Tuning a helical minibinder against an Alteromonas DUF2247 protein

The starting design is a 70-residue minibinder that lays two helices across a DUF2247 domain-containing protein from Alteromonas. All structures and outcomes here come from computation, not from experiment.

Target: MELRLCYKTYPFKMNLAAMRQFKTKTNKDLWFTLVSFLETYIANQSKPTITLMRALYQCVDFETASEAFHALVKQGDSSIELEQIQDAMFRVGWRPVEDEDSEFIQPWPLILVDVANEIDQEFRATVSDIKKKEQTG

Starting design: SSEEREELFEMVDMMEEFVDEQIEKARKVMEESKSSGSEEIEKEAENVLEKMEKLRDFAREIREALEEDQ

Here is the predicted structure of the unmutated complex.
């Protein structure tokens, strides 16, 4: 799985090592944080953009979100440092920035929503695969 | 694999432990809000509890699937 912060694409993976890193840094649970953020998005997705973005920014602060991104990205590329993540998150802010390549650079809360959704889908696929094995086709 | 399944069990355990802690905190806030008469705080605590129950149900679904695979 891959995510894009500012102009760079990072590999990411959700696993026990990511959860342990996040717990060590924040004393919080990574899986709970992602699912709670996704639920906040779902509850507000039909509201005006300013209301949605306010809800997302109030759900998880910048520092906690940066540790979530870093914990996940480090599983795909161990050379990525927290400062790289924080700098990329800060540059976009809450408002999308157009670039000359027609790529739409998203604010980090919307990226975290996408990451949370991909991880949720991965776990649901894992459960489905386990159930298929039990049925023996 | 057995390694992947063991990892998922540990991940589920970590999340459930955190969720249980959050539930206890929300219950305390709700009891305190009843004493103070704050309906807004009580409703906020009820919303938190509802979210926590959904998350715990999701984690239990994964655990049950993993246990049946044995």
């Amino acid at each position: 799985m891959e995510l894009r912060l500012c102009y760079k694409t990072y590999p990411f993976k959700m696993n026990l090592a990511a959860m342990r890193q996040f717990k060590t840094k924040t004393n919080k649970d990574l899986w709970f944080t992602l699912v709670s953020f996704l639920e906040t998005y779902i509850a507000n997705q039909s509201k005006p953009t300013i209301t949605l973005m306010r809800a997302l920014y109030q759900c998880v602060d910048f520092e906690t979100a940066s540790e979530a991104f870093h914990a996940l990205v480090k599983q795909g590329d161990s050379s990525i440092e927290l400062e790289q993540i924080q700098d990329a998150m800060f540059r976009v802010g809450w408002r999308p920035v157009e670039d000359e390549d027609s790529e739409f650079i998203q604010p980090w809360p919307l990226i975290l929503v996408d990451v949370a959704n991909e991880i949720d889908q991965e776990f649901r696929a894992t459960v489905s695969d386990i159930k298929k094995k039990e049925q023996t086709g | 694999s057995s390694e992947e399944r063991e990892e998922l069990f540990e991940m589920v355990d970590m999340m459930e432990e955190f969720v249980d802690e959050q539930i206890e905190k929300a219950r305390k806030v709700m009891e305190e809000s009843k004493s103070s008469g704050s309906e807004e705080i009580e409703k906020e605590a009820e919303n938190v509890l509802e979210k926590m129950e959904k998350l715990r149900d999701f984690a239990r679904e994964i655990r049950e699937a993993l246990e049946e695979d044995q």

The binder's first helix runs past target Leu16, Met19 and Arg20, with binder Met11 nestled between that patch and target Phe123. Its second helix stretches from target Phe32 to Val127 and Ile130. Both helices touch target Trp31.

1. What does Met52Leu do in the second helix, where the methionine rests against target Phe32? Predicted affinity rises, and the mutant becomes the running best. Leucine keeps that contact, while binder Met15 gains a backbone hydrogen bond to target Asp29. A less flexible hydrophobic side chain may settle against the ring more easily.

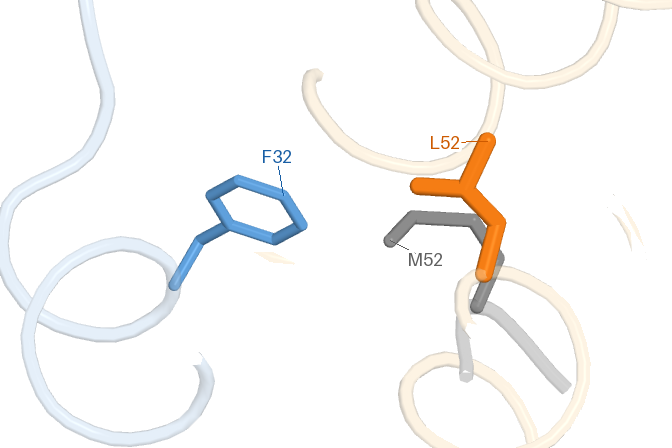
Met52Leu beside target Phe32, with the old side chain in gray, the new in orange and the target in blue. Here and below, any dashes link polar atoms that lie close in one sampled model; the text goes by what most predictions agree on, which may be fewer bonds.

2. How does Val48Tyr/Leu55Gln fare, given that Val48 has no steady target contact and Leu55 touches target Phe32 and Val35? It scores above the running best, and both mutations carry forward. Tyr48 reaches target Phe32, Gln55 keeps the leucine's partners, and binder Lys54 gains a salt bridge to target Glu39. Extra aromatic packing could help, though neither mutation is tested alone.

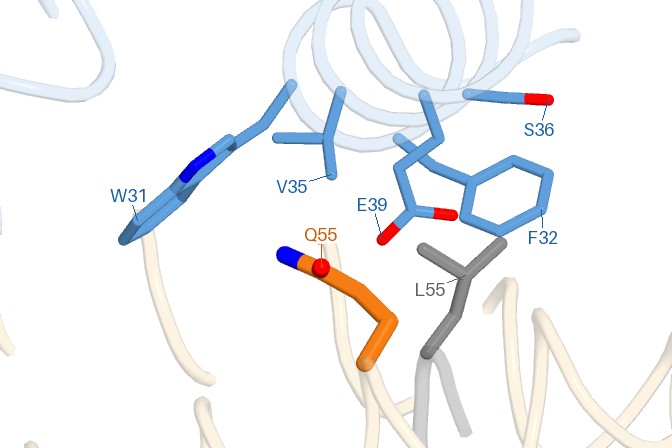
Leu55Gln with target Trp31, Phe32, Val35, Ser36 and Glu39.

3. What follows from Met11Glu/Glu61Asp, when Met11 sits among target Met14, Asn15, Leu16, Met19 and Phe123, and Glu61 pairs with target Lys131? Predicted affinity falls sharply. Glu11 hydrogen-bonds to the backbone of target Leu16 but leaves Phe123, and the shorter Asp61 loses the salt bridge. Burying a charge among hydrophobic residues is a likely cost, perhaps compounded by the broken pair.

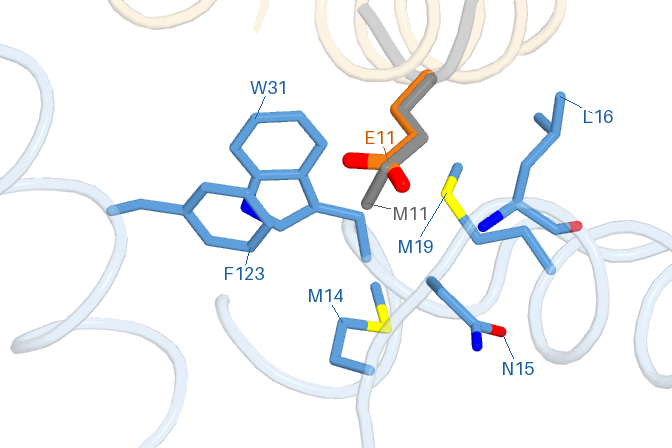
Met11Glu among target Met14, Asn15, Leu16, Met19, Trp31 and Phe123.

4. What happens with Met15Arg, at a first-helix position lying against target Asp29 and Trp31? The mutation is predicted to be deleterious. Arginine keeps both neighbours and makes a backbone hydrogen bond to the aspartate, but no salt bridge, while binder Lys54 parts from target Glu39. The tryptophan's surroundings probably suit an uncharged side chain better.

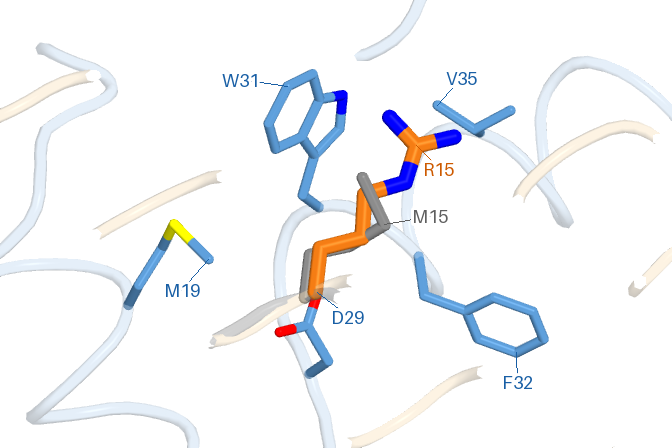
Met15Arg with target Met19, Asp29, Trp31, Phe32 and Val35.

5. Where does Phe9Leu/Lys51Gly/Ala65Thr lead? Phe9 has no steady partner, Lys51 grazes the target helix around Ser36, and Ala65 touches target Ile130. The result is a predicted loss. Thr65 shifts to target Val127 and Lys131, Leu9 and Gly51 make no lasting contact, and the salt bridges to target Glu39 and Lys131 disappear. Glycine may loosen the second helix, though the effects cannot be separated.

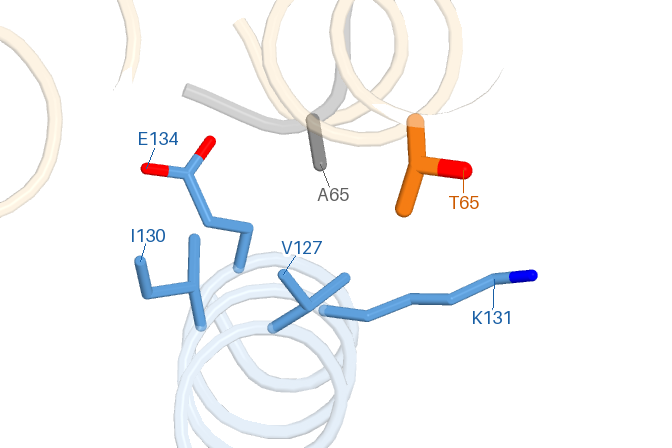
Ala65Thr near target Val127, Ile130, Lys131 and Glu134.

6. What is the effect of Ser38Asp, in a binder loop away from the target? Predicted affinity is essentially unchanged, so the running best stays. The aspartate finds no partner either, and its charge presumably remains in water.

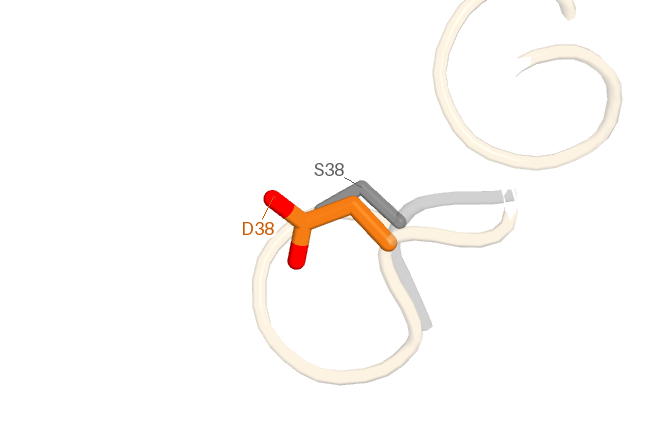
Ser38Asp, with no target residue close enough to draw.

7. How does Arg5Ile/Lys54Arg/Ile62Val compare? Arg5 has no steady contact, Lys54 pairs with target Glu39, and Ile62 leans on target Trp31 and Val127. The mutant scores level with the running best and is not kept. Arg54 preserves the salt bridge, while Ile5 brushes target Ile130 and Val62 only skims target Val127. New contacts from binder Met11 and Met15 may offset thinner packing along the second helix.

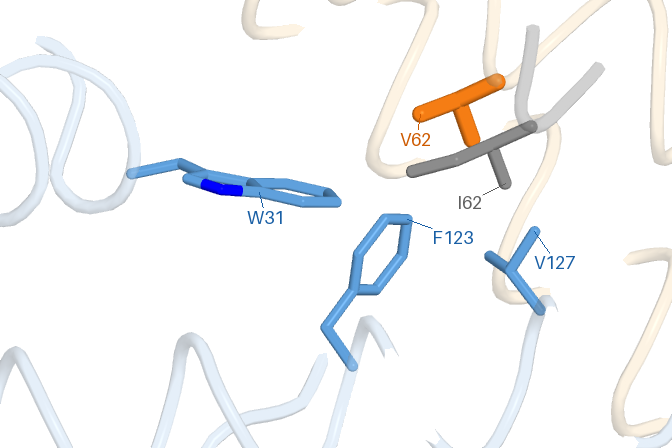
Ile62Val with target Trp31, Phe123 and Val127.

8. What comes of Glu61Tyr, which replaces the salt-bridge partner of target Lys131? It is predicted to be neutral, and Glu61 stays. The tyrosine lies against target Val127 and Lys131, while binder Glu68 takes over the salt bridge, which plausibly evens out the exchange.

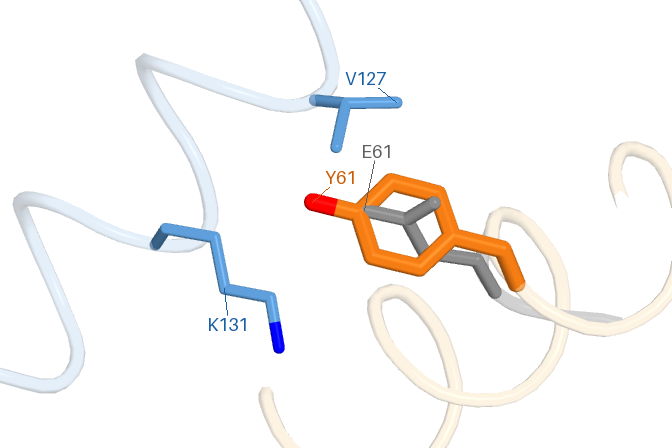
Glu61Tyr beside target Val127 and Lys131.

9. What does Glu68Ala/Asp69Ala do at the binder's tail, where Glu68 sits against the like-charged target Glu134 and Asp69 touches target Ile130? Predicted affinity holds about steady, and neither mutation is kept. Ala68 still meets target Glu134, while Ala69 hardly reaches target Ile130. Reduced repulsion may balance reduced contact, or both may matter little.

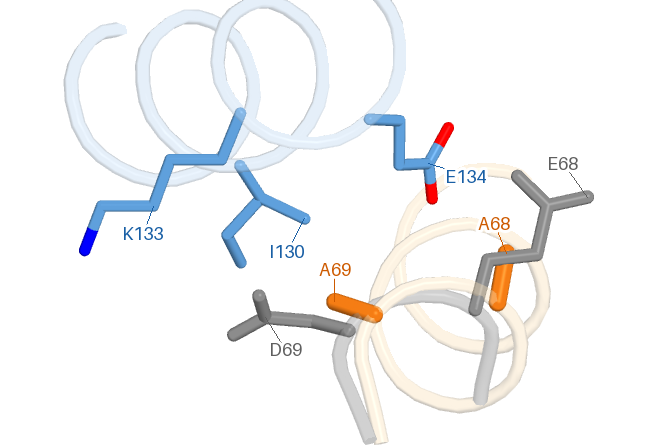
Glu68Ala/Asp69Ala with target Ile130, Lys133 and Glu134.

10. How does the first helix respond to Glu7Leu/Glu10Met? Both glutamates touch target Leu16, with Glu7 hydrogen-bonding to its backbone and Glu10 forming a salt bridge to target Arg20. The mutant scores far below the running best. Met10 still touches target Leu16 and Leu7 grazes it, but both polar links are gone. This patch seems to need more than hydrophobic contact.

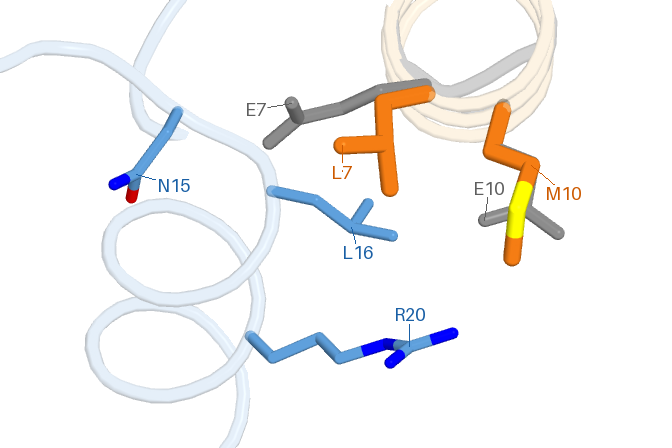
Glu7Leu/Glu10Met near target Asn15, Leu16 and Arg20.

11. What about Leu8Asp, where the leucine rests on target Phe123? Predicted affinity is lower. Asp8 makes no steady contact, and binder Leu66 slips off target Ile130. A short, charged side chain is probably a poor cover for an aromatic ring.

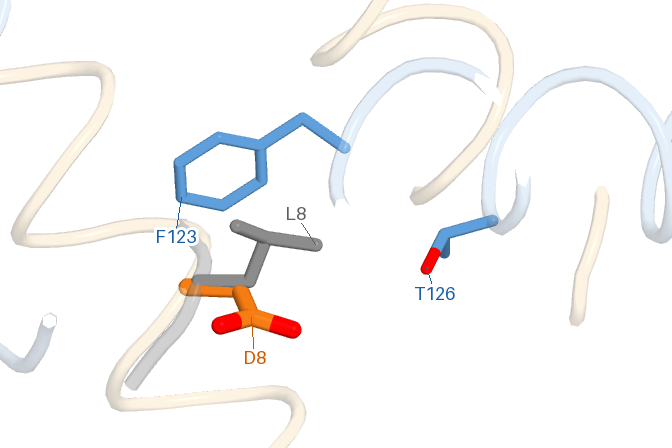
Leu8Asp with target Phe123 and Thr126.

12. What does Met11Lys/Phe58Tyr bring, with Met11 lodged by target Leu16, Met19 and Phe123, and Phe58 against target Trp31 and Arg124? It brings a large predicted loss. Lys11 hydrogen-bonds to the backbone of target Met14, and Tyr58 to target Asp120, but binder Glu7 loses its bond to target Leu16. As with Met11Glu, new hydrogen bonds may not repay burying a charge, although a second mutation again clouds the cause.

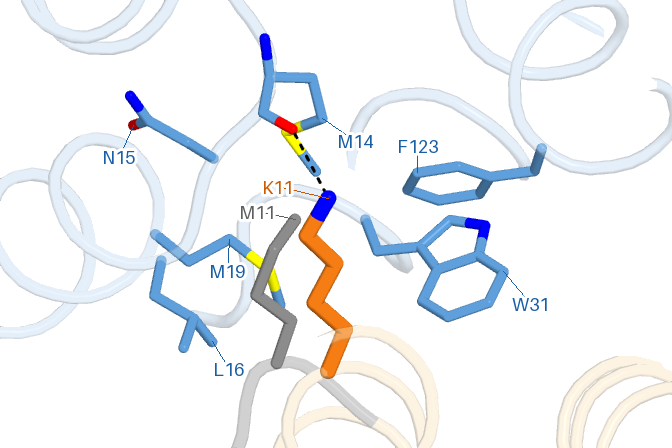
Met11Lys among target Met14, Asn15, Leu16, Met19, Trp31 and Phe123.

13. How does Leu8Trp/Tyr48Arg/Glu68Thr fare, when the old residues touch target Phe123, Phe32 and Glu134 respectively? Predicted affinity is higher, and all three mutations join the running best. Trp8 spans target Phe123 and Thr126, Thr68 hydrogen-bonds to target Glu134, and Arg48 only brushes target Phe32, which binder Gln22 now reaches. Broader packing and a hydrogen bond in place of repulsion could both contribute.

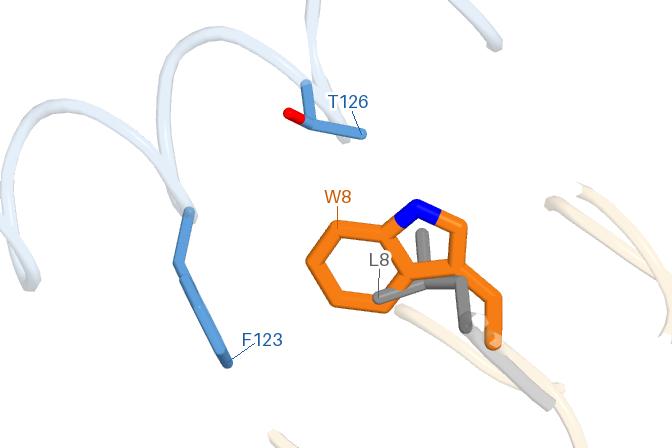
Leu8Trp with target Phe123 and Thr126.

14. What is the effect of Lys51Gly/Lys54Arg, now that Lys51 just grazes target Glu39 and Lys54 has no steady partner? Predicted affinity falls. Gly51 makes no lasting contact, Arg54 scarcely reaches target Glu39, and binder Leu66 leaves target Ile130. Arg54 has appeared in a neutral mutant and Gly51 in a deleterious one, so suspicion falls on glycine weakening the helix.

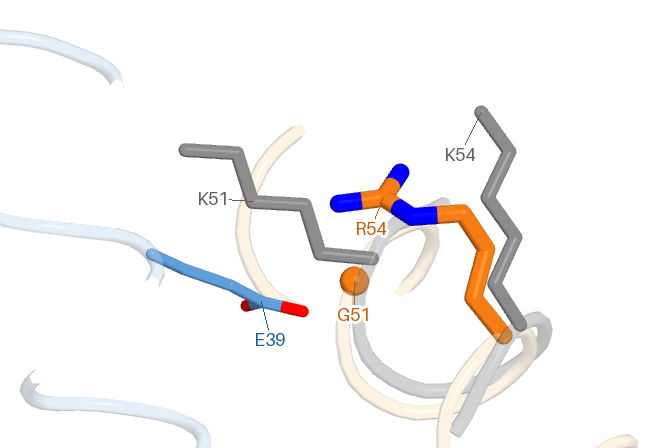
Lys51Gly/Lys54Arg beside target Glu39.

15. What happens with Trp8Ile/Met11Tyr? Both old residues touch target Phe123, and Met11 also meets target Asn15, Leu16 and Met19. Predicted affinity falls steeply, and the binder can no longer be placed reliably on the target. There are no trustworthy contacts to interpret, but a rigid tyrosine may not fit where flexible methionine does.

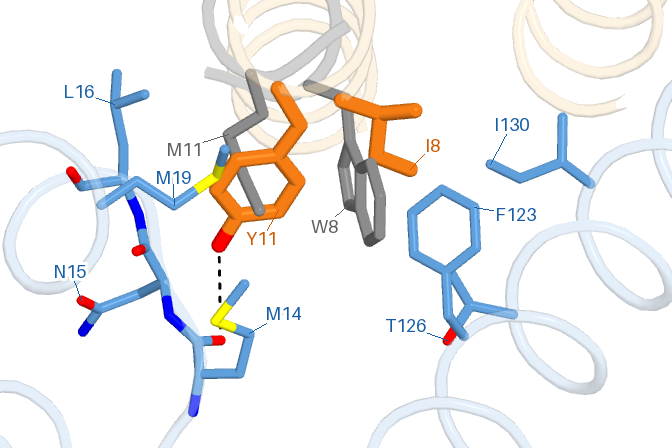
Trp8Ile/Met11Tyr with target residues including Leu16, Met19, Phe123 and Thr126.

16. Where does Trp8Leu/Arg60Ala/Asp69Ala land? Trp8 covers target Phe123 and Thr126, Arg60 has no steady contact, and Asp69 touches target Ile130. It scores far below the running best. Leu8 keeps only target Phe123, Ala69 makes a backbone hydrogen bond to target Glu134, and binder Met15, Gln22 and Gln55 each lose an aromatic partner. This fits a useful role for Trp8, though the alanines may share responsibility.

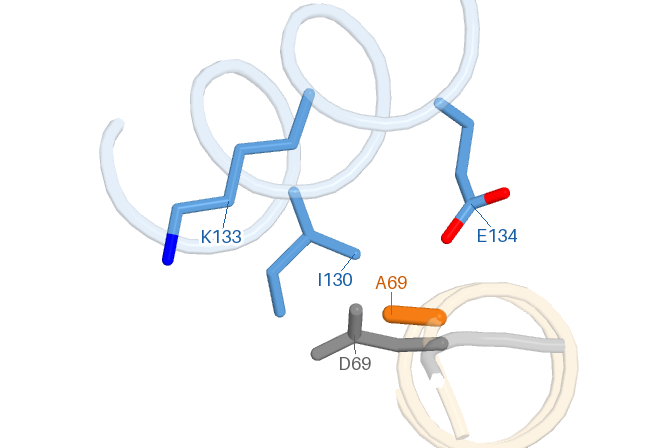
Asp69Ala near target Ile130, Lys133 and Glu134.

17. What comes of Met14Trp/Phe58Asp? Binder Met14 lies along target Met19, Arg20 and Lys23, while Phe58 now meets target Trp31, Phe123, Arg124 and Val127. The pair is predicted to be strongly deleterious, and no dependable binding arrangement emerges. Aspartate would put a charge in a largely hydrophobic patch and tryptophan might crowd its neighbours, but both explanations are conjecture.

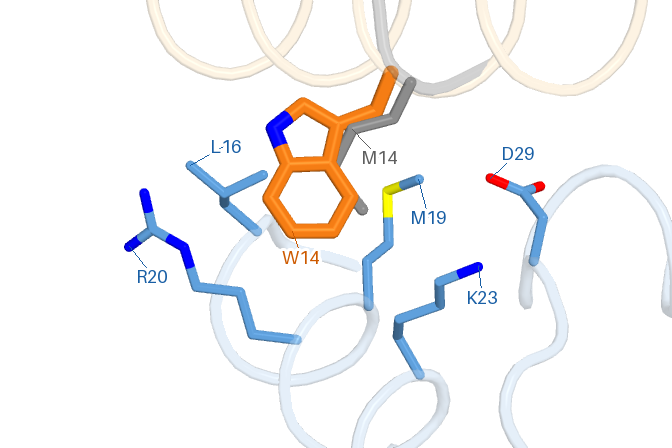
Met14Trp with target Leu16, Met19, Arg20, Lys23 and Asp29.

18. How does Ile41Ala/Ile62Leu compare, when Ile41 has no steady target contact and Ile62 rests on target Val127? It gives a predicted gain and becomes the running best. Ala41 stays off the interface, Leu62 keeps the same partner, and binder Gln55 loses touch with target Trp31. These contacts do not explain the gain.

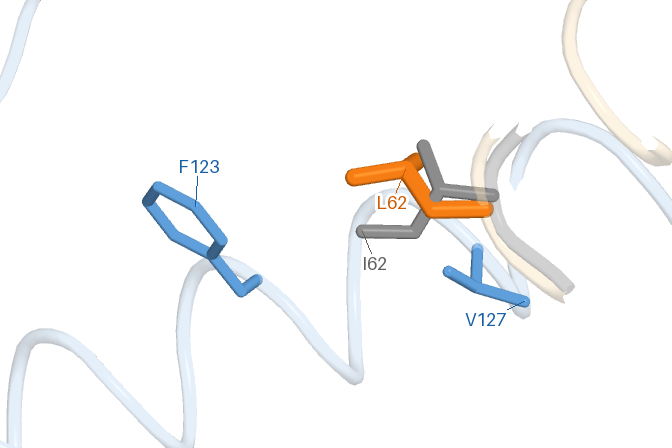
Ile62Leu beside target Phe123 and Val127.

That mutant is the best design overall. It carries Leu8Trp/Ile41Ala/Val48Arg/Met52Leu/Leu55Gln/Ile62Leu/Glu68Thr, its interface is modelled with confidence, and its predicted affinity is far higher than the starting design's.

Final design: SSEEREEWFEMVDMMEEFVDEQIEKARKVMEESKSSGSEEAEKEAENRLEKLEKQRDFARELREALETDQ

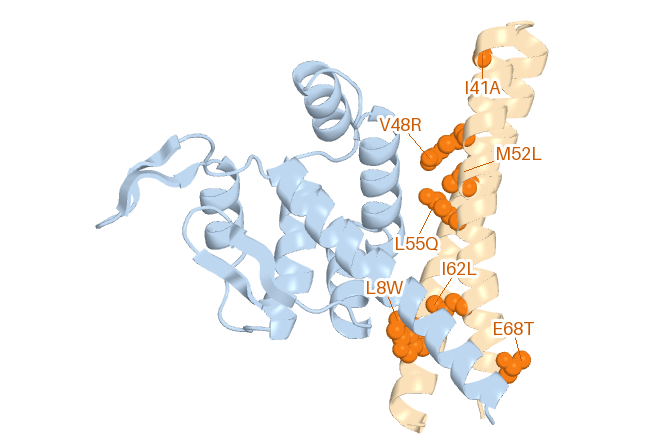
The final complex, with the target in pale blue, the binder in pale orange and side chains that differ from the start as orange spheres.

The predictions favor a binder that covers target Trp31, Phe123 and Val127, and the neighbouring Leu16 and Met19, with hydrophobic side chains. In the best design, that means a large aromatic at position 8, flexible methionines at 11, 14 and 15, phenylalanine at 58 and leucine at 62. Target Phe32 is ringed by binder Phe18, Val19, Gln22, Leu52 and Gln55. Only Leu52 shows a predicted gain on its own, since the other retained mutations arrive in groups.

Around that core, the predictions favor matched polar partners. Binder Glu7 and Glu10 engage the backbone of target Leu16 and the charge of target Arg20. In the final model, binder Gln55 hydrogen-bonds to target Ser36 and Glu39, and binder Thr68 to target Glu134. Binder position 61 accepts either glutamate or tyrosine beside target Lys131.

The predictions argue against aspartate at binder position 8 and arginine at 15. On the less direct evidence of combined mutations, they also disfavor a charge or a bulky ring at 11, tryptophan at 14 together with aspartate at 58, glycine within the helix at 51, and trading the glutamates at 7 and 10 for hydrophobic residues.